Interviewer: The target is the protein TonB from Enterobacterales, and the binder is a nanobody. Each chain is numbered sequentially, as shown.
Target sequence: MKIPLLLIASLLLSACASSPPDAANIPKQIKRVRPSYPYYALSHHIEGYVRFAFDVDAEGKVSEMRILQSEPRGLFEPYVIAAVSQWRYEKHKPVKDLQMTIRFRLQQDADPAKSTMIF
Starting nanobody: QVQLVESGGGLVQAGGSLRLACIASGRTSSIDTMAWFRQAPGKEREFVAAINRIGGPTYYGESVKGRFTISRDNAKNTVYLQMNRLKPEDTAVYFCAATNRIILERDWEKRMKFWGQGTQVTVSS

Folding the sequences together gives this model.
Amino acid sequence: MKIPLLLIASLLLSACASSPPDAANIPKQIKRVRPSYPYYALSHHIEGYVRFAFDVDAEGKVSEMRILQSEPRGLFEPYVIAAVSQWRYEKHKPVKDLQMTIRFRLQQDADPAKSTMIF
Amino acid sequence: QVQLVESGGGLVQAGGSLRLACIASGRTSSIDTMAWFRQAPGKEREFVAAINRIGGPTYYGESVKGRFTISRDNAKNTVYLQMNRLKPEDTAVYFCAATNRIILERDWEKRMKFWGQGTQVTVSS
């Protein structure tokens, strides 16, 4: 009686119960709100960034965030949080720990990511 | 391990004010959100207010909006609840809670990881 190779493959699949996210499982952004540039930072010519993680729920809303790194600390985060709280994503594709960096730049150019937000 | 200790509760007449404080100790660098809840006798615990340590919007329960103000002092790892125009219906045990996430959706109670023991607030008519 031969043990089928499928039993060994099934055990390996059980050990890898969670799959890494891929592009097909990442929800599309439906509504984007840009962070306001803090008046203090604008008037003092302060640039910076906020790197963060966030979760998207089944309703397409951002449910939670975590600040991973920011420069300068304490200045841009409130504005990023306020904007992200208004973002909307494709429904029915919940995902955890998506990462983004939003950059605050004073130089204007054709790339919108260099003005207020980088996706 | 995070410990939360509430203070500032007491007896106050209707229309009066109280300020609650919640001091966090232990691994406080892991705290991103602090919140207040309350539980009146015979009622379910309800959300009162929340604030993120780093900033962003504050959140209030509908019954307290415009009367209560949540604020923080990060240097002291403390969150405050300023309670103005108090009503007998505000009588409850007030609990401080915290979590290691910035919360943007309601459903606050399920997201909290650390809880204080509570402080009694009694509003006489």
Every structure and binding outcome we discuss is a model's computed estimate, not a laboratory measurement. First variant: G55A in CDR2, with I102V and R111F in CDR3. In the template, G55 only grazes the target's P78 and I81. I102 pairs backbone to backbone with the target's M65 and nestles against M65, I67 and I81, while R111 forms a salt bridge with the target's E64. Do G55->A, I102->V and R111->F make this binder a weaker binder of the target?

Designer: Yes, much weaker, according to the prediction, so the starting design remains the template. The model can't place the three new side chains reliably, so there are no new contacts to read. Phenylalanine has no charge to offer E64, which probably costs something, but with three substitutions together the blame can't be divided.

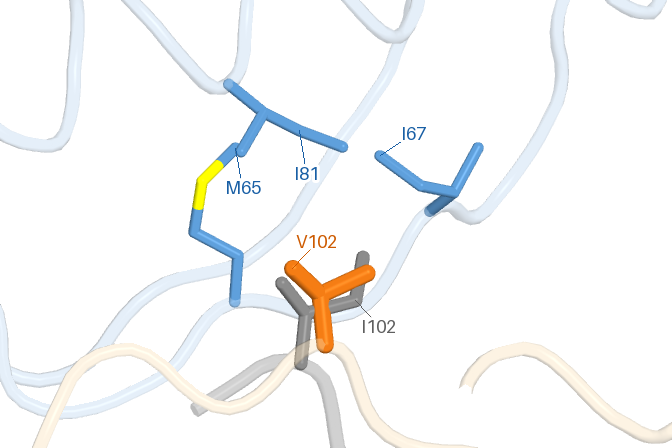
Close-up of I102->V near the target's M65, I67 and I81, with the old side chain in gray, the new one in orange and the target's residues in blue. Dashes in these pictures mark polar contacts in a single prediction; a bond that most other predictions lack is treated as absent in the text.

Interviewer: Now I102->L alone. I102 sits in CDR3 against the target's M65, I67 and I81, with that backbone pairing to M65. Would I102->L hurt how this binder sticks to the target?

Designer: Yes, it's predicted to hurt, and badly. The template doesn't change. Oddly, L102 keeps every listed contact, including the backbone hydrogen bond, so the contacts don't explain the drop. Leucine is as greasy as isoleucine and the same size, but it branches differently, so a close fit to side-chain shape may matter here.

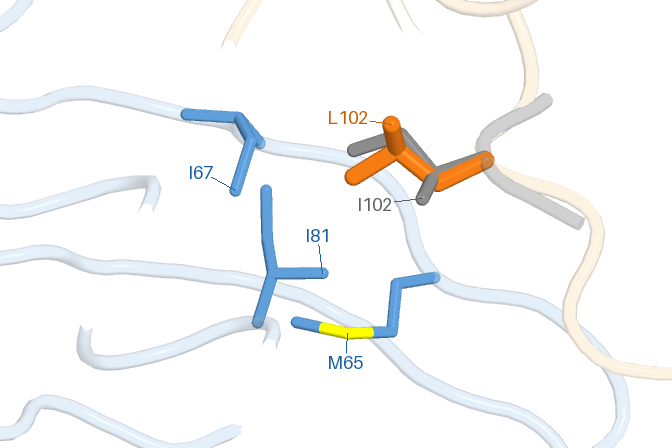
Close-up of I102->L beside the target's M65, I67 and I81.

Interviewer: Next is E105->D, also in CDR3. E105 lies against the target's K61 and S63, but its negative charge is uncomfortably near the target's D57. Does the E105->D variant bind the target less well than the template?

Designer: No, just as well, or close to it, by the model's estimate. With nothing gained, the template stays. D105 still touches S63 but gives up K61, while R111 picks up a side-chain hydrogen bond to the backbone of S63. The shorter acid carries the same charge, so the likely reason for so little change is that the clash with D57 remains.

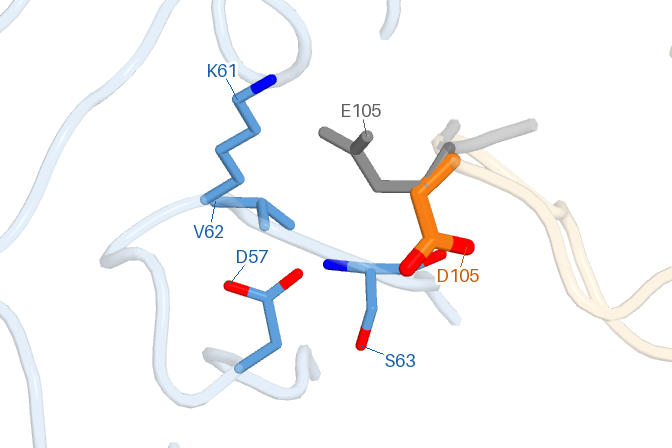
Close-up of E105->D with the target's D57, K61, V62 and S63.

Interviewer: Let's keep E105 in view and try E105->N together with I54->L in CDR2. I54 rests on the target's E77, and E105 has the contacts you just described. Is binding lost with this pair?

Designer: No, it's gained: the pair is predicted to bind better, and it becomes the template. N105 now hydrogen-bonds to D57 and still touches S63, while L54 reaches I81 as well as E77. Asparagine is neutral, so it probably relieves the repulsion from D57. The two substitutions came together, though, so neither can claim the gain.

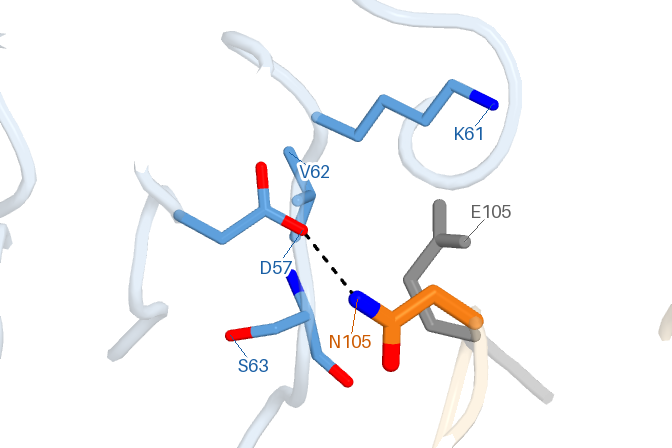
Close-up of E105->N with the target's D57, K61, V62 and S63.

Interviewer: From that template, L54->I restores the original residue, and G55->A comes with it. L54 covers the target's E77 and I81, and G55 has no lasting contact. True or false: with L54->I and G55->A, the binder no longer binds the target as well as the template.

Designer: True, it's predicted to bind less well, and the template is kept. That's despite more contact: I54 touches the target's E77, P78 and I81, and A55 meets P78. The contact list doesn't account for the loss, and the pair doesn't show which substitution is responsible.

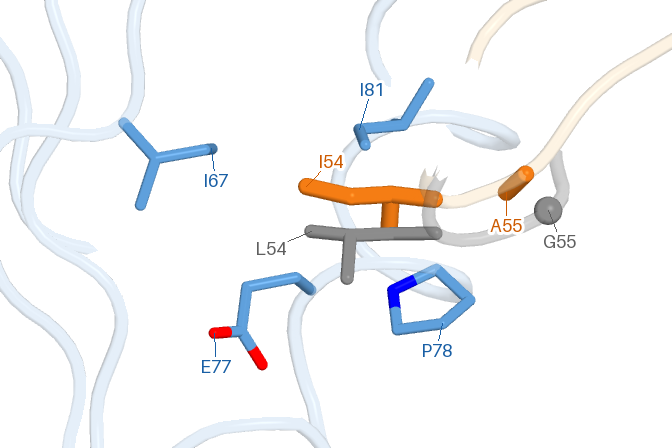
Close-up of L54->I and G55->A near the target's I67, E77, P78 and I81.

Interviewer: The next variant joins N52->D in CDR2 to R111->K in CDR3. N52 just brushes the target's I81. R111 now has two links: a side-chain hydrogen bond to the backbone of the target's S63 and a salt bridge with E64. Before I put N52->D and R111->K on the order sheet, tell me: do they hurt binding to the target?

Designer: Yes, binding suffers in the prediction, and the template holds its place. D52 brushes I81 just as N52 did. K111 keeps the salt bridge with E64 but loses the hydrogen bond to S63, which may be part of the cost. N52->D could contribute too.

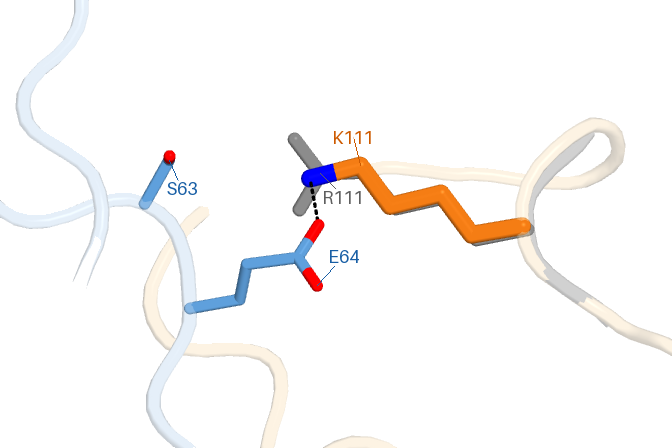
Close-up of R111->K, from the variant with N52->D, near the target's S63 and E64.

Interviewer: Take R111->K again, this time with G55->A. R111 holds the same two links to the target's S63 and E64, and G55 still has no lasting contact. Do G55->A and R111->K make this binder a weaker binder of the target?

Designer: Yes, weaker, by the model's reckoning, so the template is unchanged. A55 just grazes the target's P78. K111 again keeps E64 and drops S63, and R101 in CDR3 no longer rests on the target's R66. The lost hydrogen bond is again a plausible factor, but G55->A is tangled up with it.

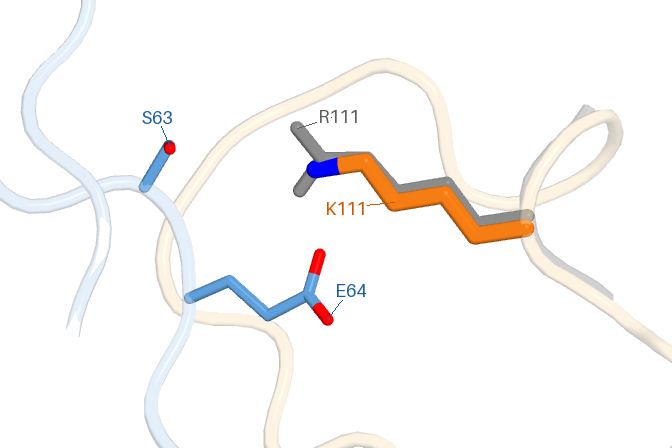
Close-up of R111->K, from the variant with G55->A, near the target's S63 and E64.

Interviewer: A bigger step: P57->F in CDR2, with N105->R and R111->T in CDR3. P57 skims the target's I81, A82 and S85. N105 hydrogen-bonds to D57 and touches S63, and R111 links to S63 and E64 as before. Would these three hurt how this binder sticks to the target?

Designer: Yes, they're predicted to hurt, and the template stands. There are real gains: F57 covers I81, A82 and S85, and R105 forms salt bridges with the target's D57 and E59. But R105 also sits near the positive K61, and T111 has no lasting contact. Losing the charge opposite E64 is a likely cost, though the three effects can't be separated.

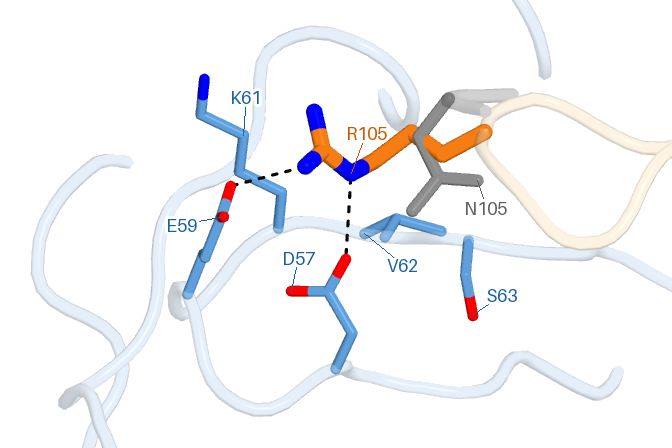
Close-up of N105->R with the target's D57, E59, K61, V62 and S63.

Interviewer: Now D32->S in CDR1 with N52->D in CDR2. D32 has no lasting contact with the target, and N52 only brushes I81. Does the D32->S and N52->D variant bind the target less well than the template?

Designer: No, it's predicted to bind better, and it takes over as the template. The contacts give no reason: S32 still has no lasting contact, and D52 brushes I81 as before. One negative charge leaves and another arrives nearby in the chain's recognition loops, but that's a description, not an explanation. The credit stays with the pair.

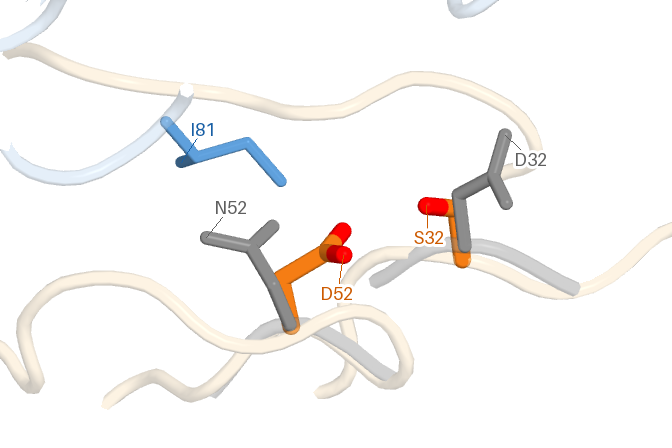
Close-up of N52->D and D32->S near the target's I81.

Interviewer: G55->A has only appeared in company so far. Here it is alone, in CDR2, where G55 lightly touches the target's P78 and I81. Is binding lost with G55->A?

Designer: Yes, binding is predicted to decline sharply, and the template remains. A55 makes the same light touches. Elsewhere, L104 gains contact with the target's S63, while I103 lets go of E64. Those shifts look too small to explain so large a drop, so the cause stays open.

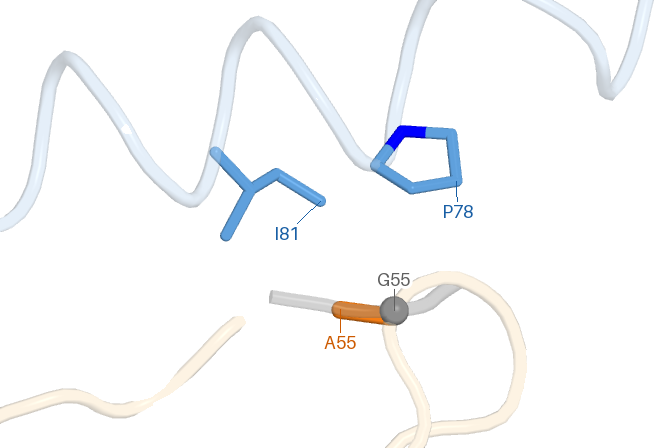
Close-up of G55->A near the target's P78 and I81.

Interviewer: Same substitution, new partners: L54->I, G55->A and P57->L, all in CDR2. L54 rests on the target's I81, G55 lightly touches P78 and I81, and P57 sits against S85. True or false: with these three, the binder no longer binds the target as well as the template.

Designer: False; it's predicted to bind better now, and all three move into the template. I54 spreads over E77, P78 and I81, and A55 settles firmly on P78 and I81. L57 only skims I81, A82 and S85. The extra nonpolar contact probably helps. Still, L54->I and G55->A lost ground together on an earlier template, so the gain belongs to the trio in this setting.

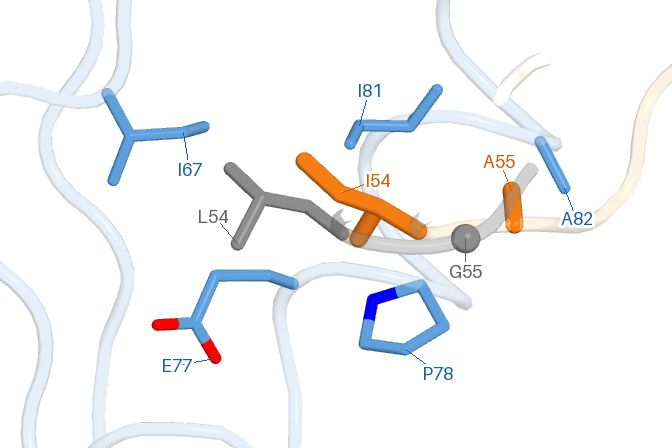
Close-up of L54->I and G55->A near the target's I67, E77, P78, I81 and A82.

Interviewer: R111->K returns, alone this time. On the current template, R111 has only its side-chain hydrogen bond to the backbone of the target's S63, with no salt bridge to E64. Before I put R111->K on the order sheet, tell me: does it hurt binding to the target?

Designer: No, it actually helps, by prediction, and K111 joins the template. K111 forms a salt bridge with E64, and N105 gains a backbone-to-backbone hydrogen bond with S63. In the two earlier pairings, arginine already had the E64 link, so lysine could only lose a contact. Here it restores one, which likely explains the different result.

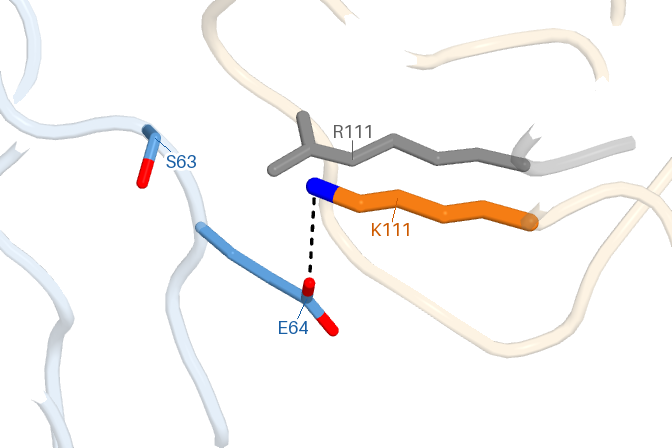
Close-up of R111->K near the target's S63 and E64.

Interviewer: Two reversals to the starting residues: L57->P in CDR2 and N105->E in CDR3. L57 skims the target's I81, A82 and S85. N105 hydrogen-bonds to D57, pairs with S63 through its backbone and touches S63 too. Do L57->P and N105->E make this binder a weaker binder of the target?

Designer: Yes, far weaker in the model, so the template stays put. Neither new residue gets a trustworthy position. Glutamate would bring a negative charge back towards D57, a likely problem, but the proline came along and may share the blame.

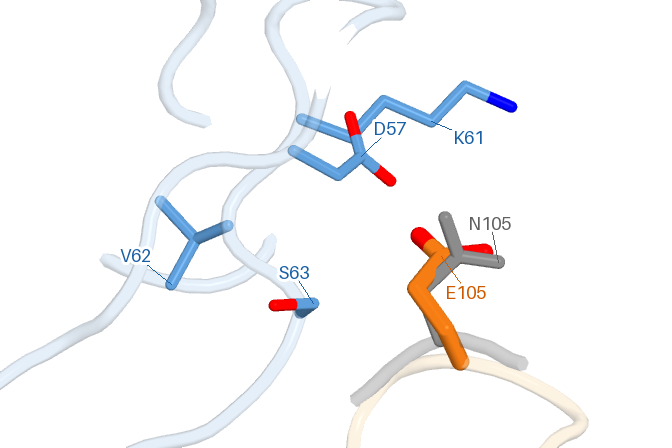
Close-up of N105->E with the target's D57, K61, V62 and S63.

Interviewer: Next, I54->M in CDR2 with R101->W and I102->L in CDR3. I54 covers the target's E77, P78 and I81. R101 touches E64 and forms a salt bridge with it, and I102 keeps its place on M65, I67 and I81. Would these three hurt how this binder sticks to the target?

Designer: Yes, they're predicted to hurt severely, and the template is retained. The model finds no dependable arrangement for the new side chains. I102->L was already very costly alone on the starting design, so it's a fair suspect. Tryptophan also has no positive charge for E64, but the three can't be told apart here.

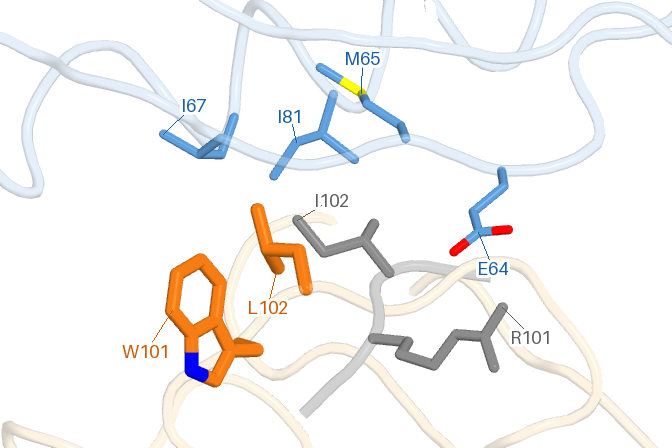
Close-up of I102->L and R101->W near the target's E64, M65, I67 and I81.

Interviewer: R106->I, in CDR3, comes by itself. R106 forms a salt bridge with the target's E59. Does the R106->I variant bind the target less well than the template?

Designer: No, about as well, the model suggests, and without a gain R106 stays in the template. I106 gives up the salt bridge but rests on the target's D57 and S63. The new contact probably offsets the lost charge pairing.

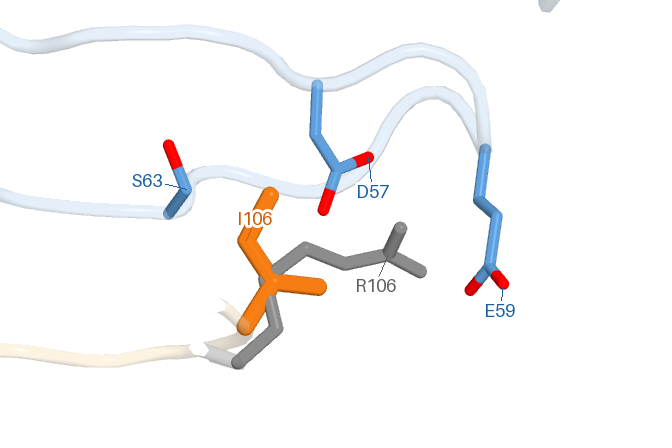
Close-up of R106->I with the target's D57, E59 and S63.

Interviewer: Then L57->P in CDR2 with I102->A in CDR3. L57 skims the target's I81, A82 and S85, while I102 has its backbone bond to M65 and its contact with M65, I67 and I81. Is binding lost with L57->P and I102->A?

Designer: Yes, binding is predicted to fall steeply, and the template is untouched. There's no reliable placement to describe. Alanine is much smaller than isoleucine, so it would likely leave the target's nonpolar surface poorly covered. The proline may add to the damage.

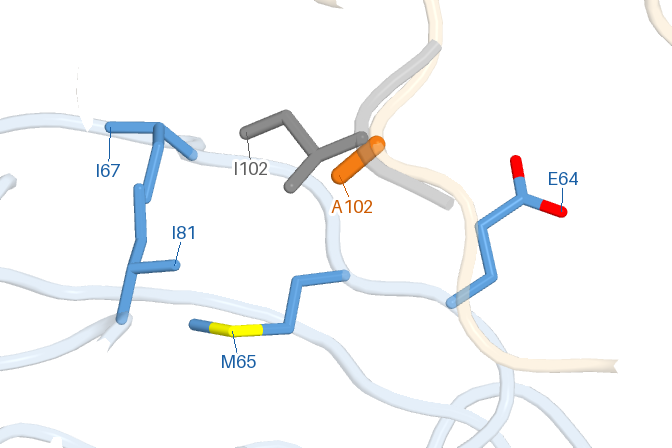
Close-up of I102->A, laid onto the earlier design's pose, near the target's E64, M65, I67 and I81.

Interviewer: Two CDR3 neighbors now: I102->R and L104->S. I102 has the contacts we just covered. L104 touches the target's V62, S63, M65 and S85, and its backbone bonds with that of S63. True or false: with I102->R and L104->S, the binder no longer binds the target as well as the template.

Designer: True, it's predicted to bind far less well, so the template carries on. The model has no confident position for either residue. A charged arginine and a small polar serine would replace two greasy side chains facing largely nonpolar residues, a probable mismatch. Which one costs more is unknown.

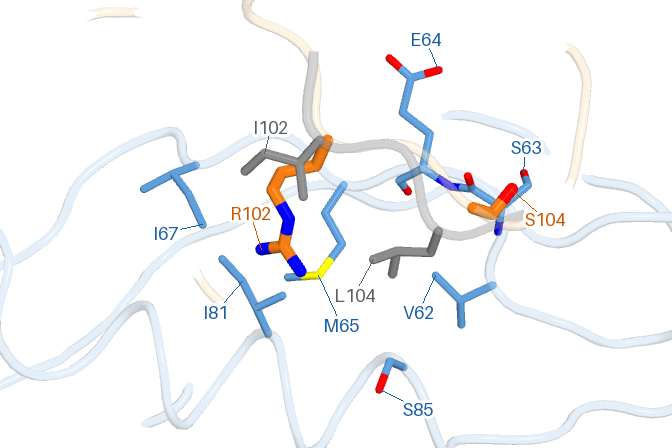
Close-up of L104->S and I102->R, laid onto the earlier design's pose, near the target's V62, S63, E64, M65, I67, I81 and S85.

Interviewer: And A55->Y in CDR2 with I102->M in CDR3. A55 rests on the target's P78 and I81, and I102 is in its usual spot on M65, I67 and I81. Before I put A55->Y and I102->M on the order sheet, tell me: do they hurt binding to the target?

Designer: Yes, binding suffers greatly in the prediction, and the template stays as it is. Again, the new side chains have no reliable placement. Tyrosine is far bulkier than alanine, and methionine is nonpolar but shaped differently from isoleucine. Either could be at fault.

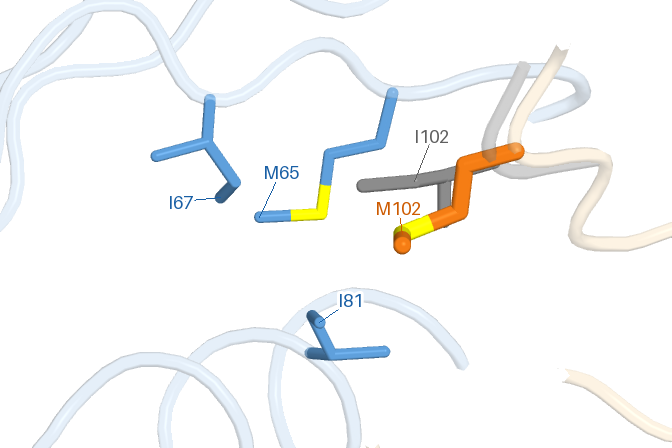
Close-up of I102->M near the target's M65, I67 and I81.

Interviewer: So which design comes out on top?

Designer: The template that took in R111->K. It's predicted to bind far better than the starting nanobody, and differs from it by D32->S, N52->D, G55->A, P57->L, E105->N and R111->K. Position 54 is back to isoleucine.
Best design: QVQLVESGGGLVQAGGSLRLACIASGRTSSISTMAWFRQAPGKEREFVAAIDRIAGLTYYGESVKGRFTISRDNAKNTVYLQMNRLKPEDTAVYFCAATNRIILNRDWEKKMKFWGQGTQVTVSS

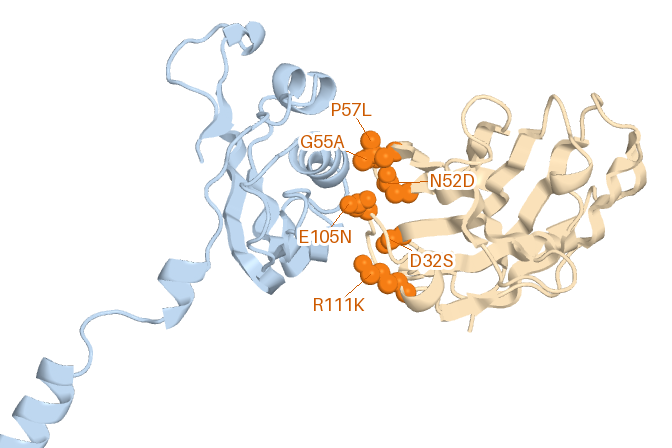
The whole final complex, with the target in pale blue, the binder in pale orange and the side chains that differ from the start as orange spheres.

Interviewer: What does this target want from a binder?

Designer: The predictions favor a nonpolar center with matched charges around it. I102 is the firmest lesson: leucine alone is very costly, and every variant replacing I102 does much worse, though the others carry additional substitutions. Keep isoleucine there, against the target's M65, I67 and I81. L104 beside it suits a greasy side chain too, but serine was tried only alongside I102->R.

At 105, a neutral, hydrogen-bonding asparagine looks best near the target's D57. Aspartate merely matches glutamate, and the evidence against glutamate and arginine comes from combinations. At 111, favor a positive charge for E64. Lysine helps only where arginine has lost that salt bridge, and the variants with phenylalanine or threonine do worse. R101 also pairs with E64, so keeping its charge is sensible, if less well tested. R106 is more forgiving, since isoleucine does about as well.

In CDR2, I54 and A55 cover the target's E77, P78 and I81, but treat positions 54, 55 and 57 as a set. G55->A is harmful alone, yet part of a gain with I54 and L57. The benefit of S32 with D52 has no visible cause, so it's best kept as a pair and not turned into a rule. Above all, avoid reshaping I102, placing negative charge near D57, or judging a substitution apart from its surroundings.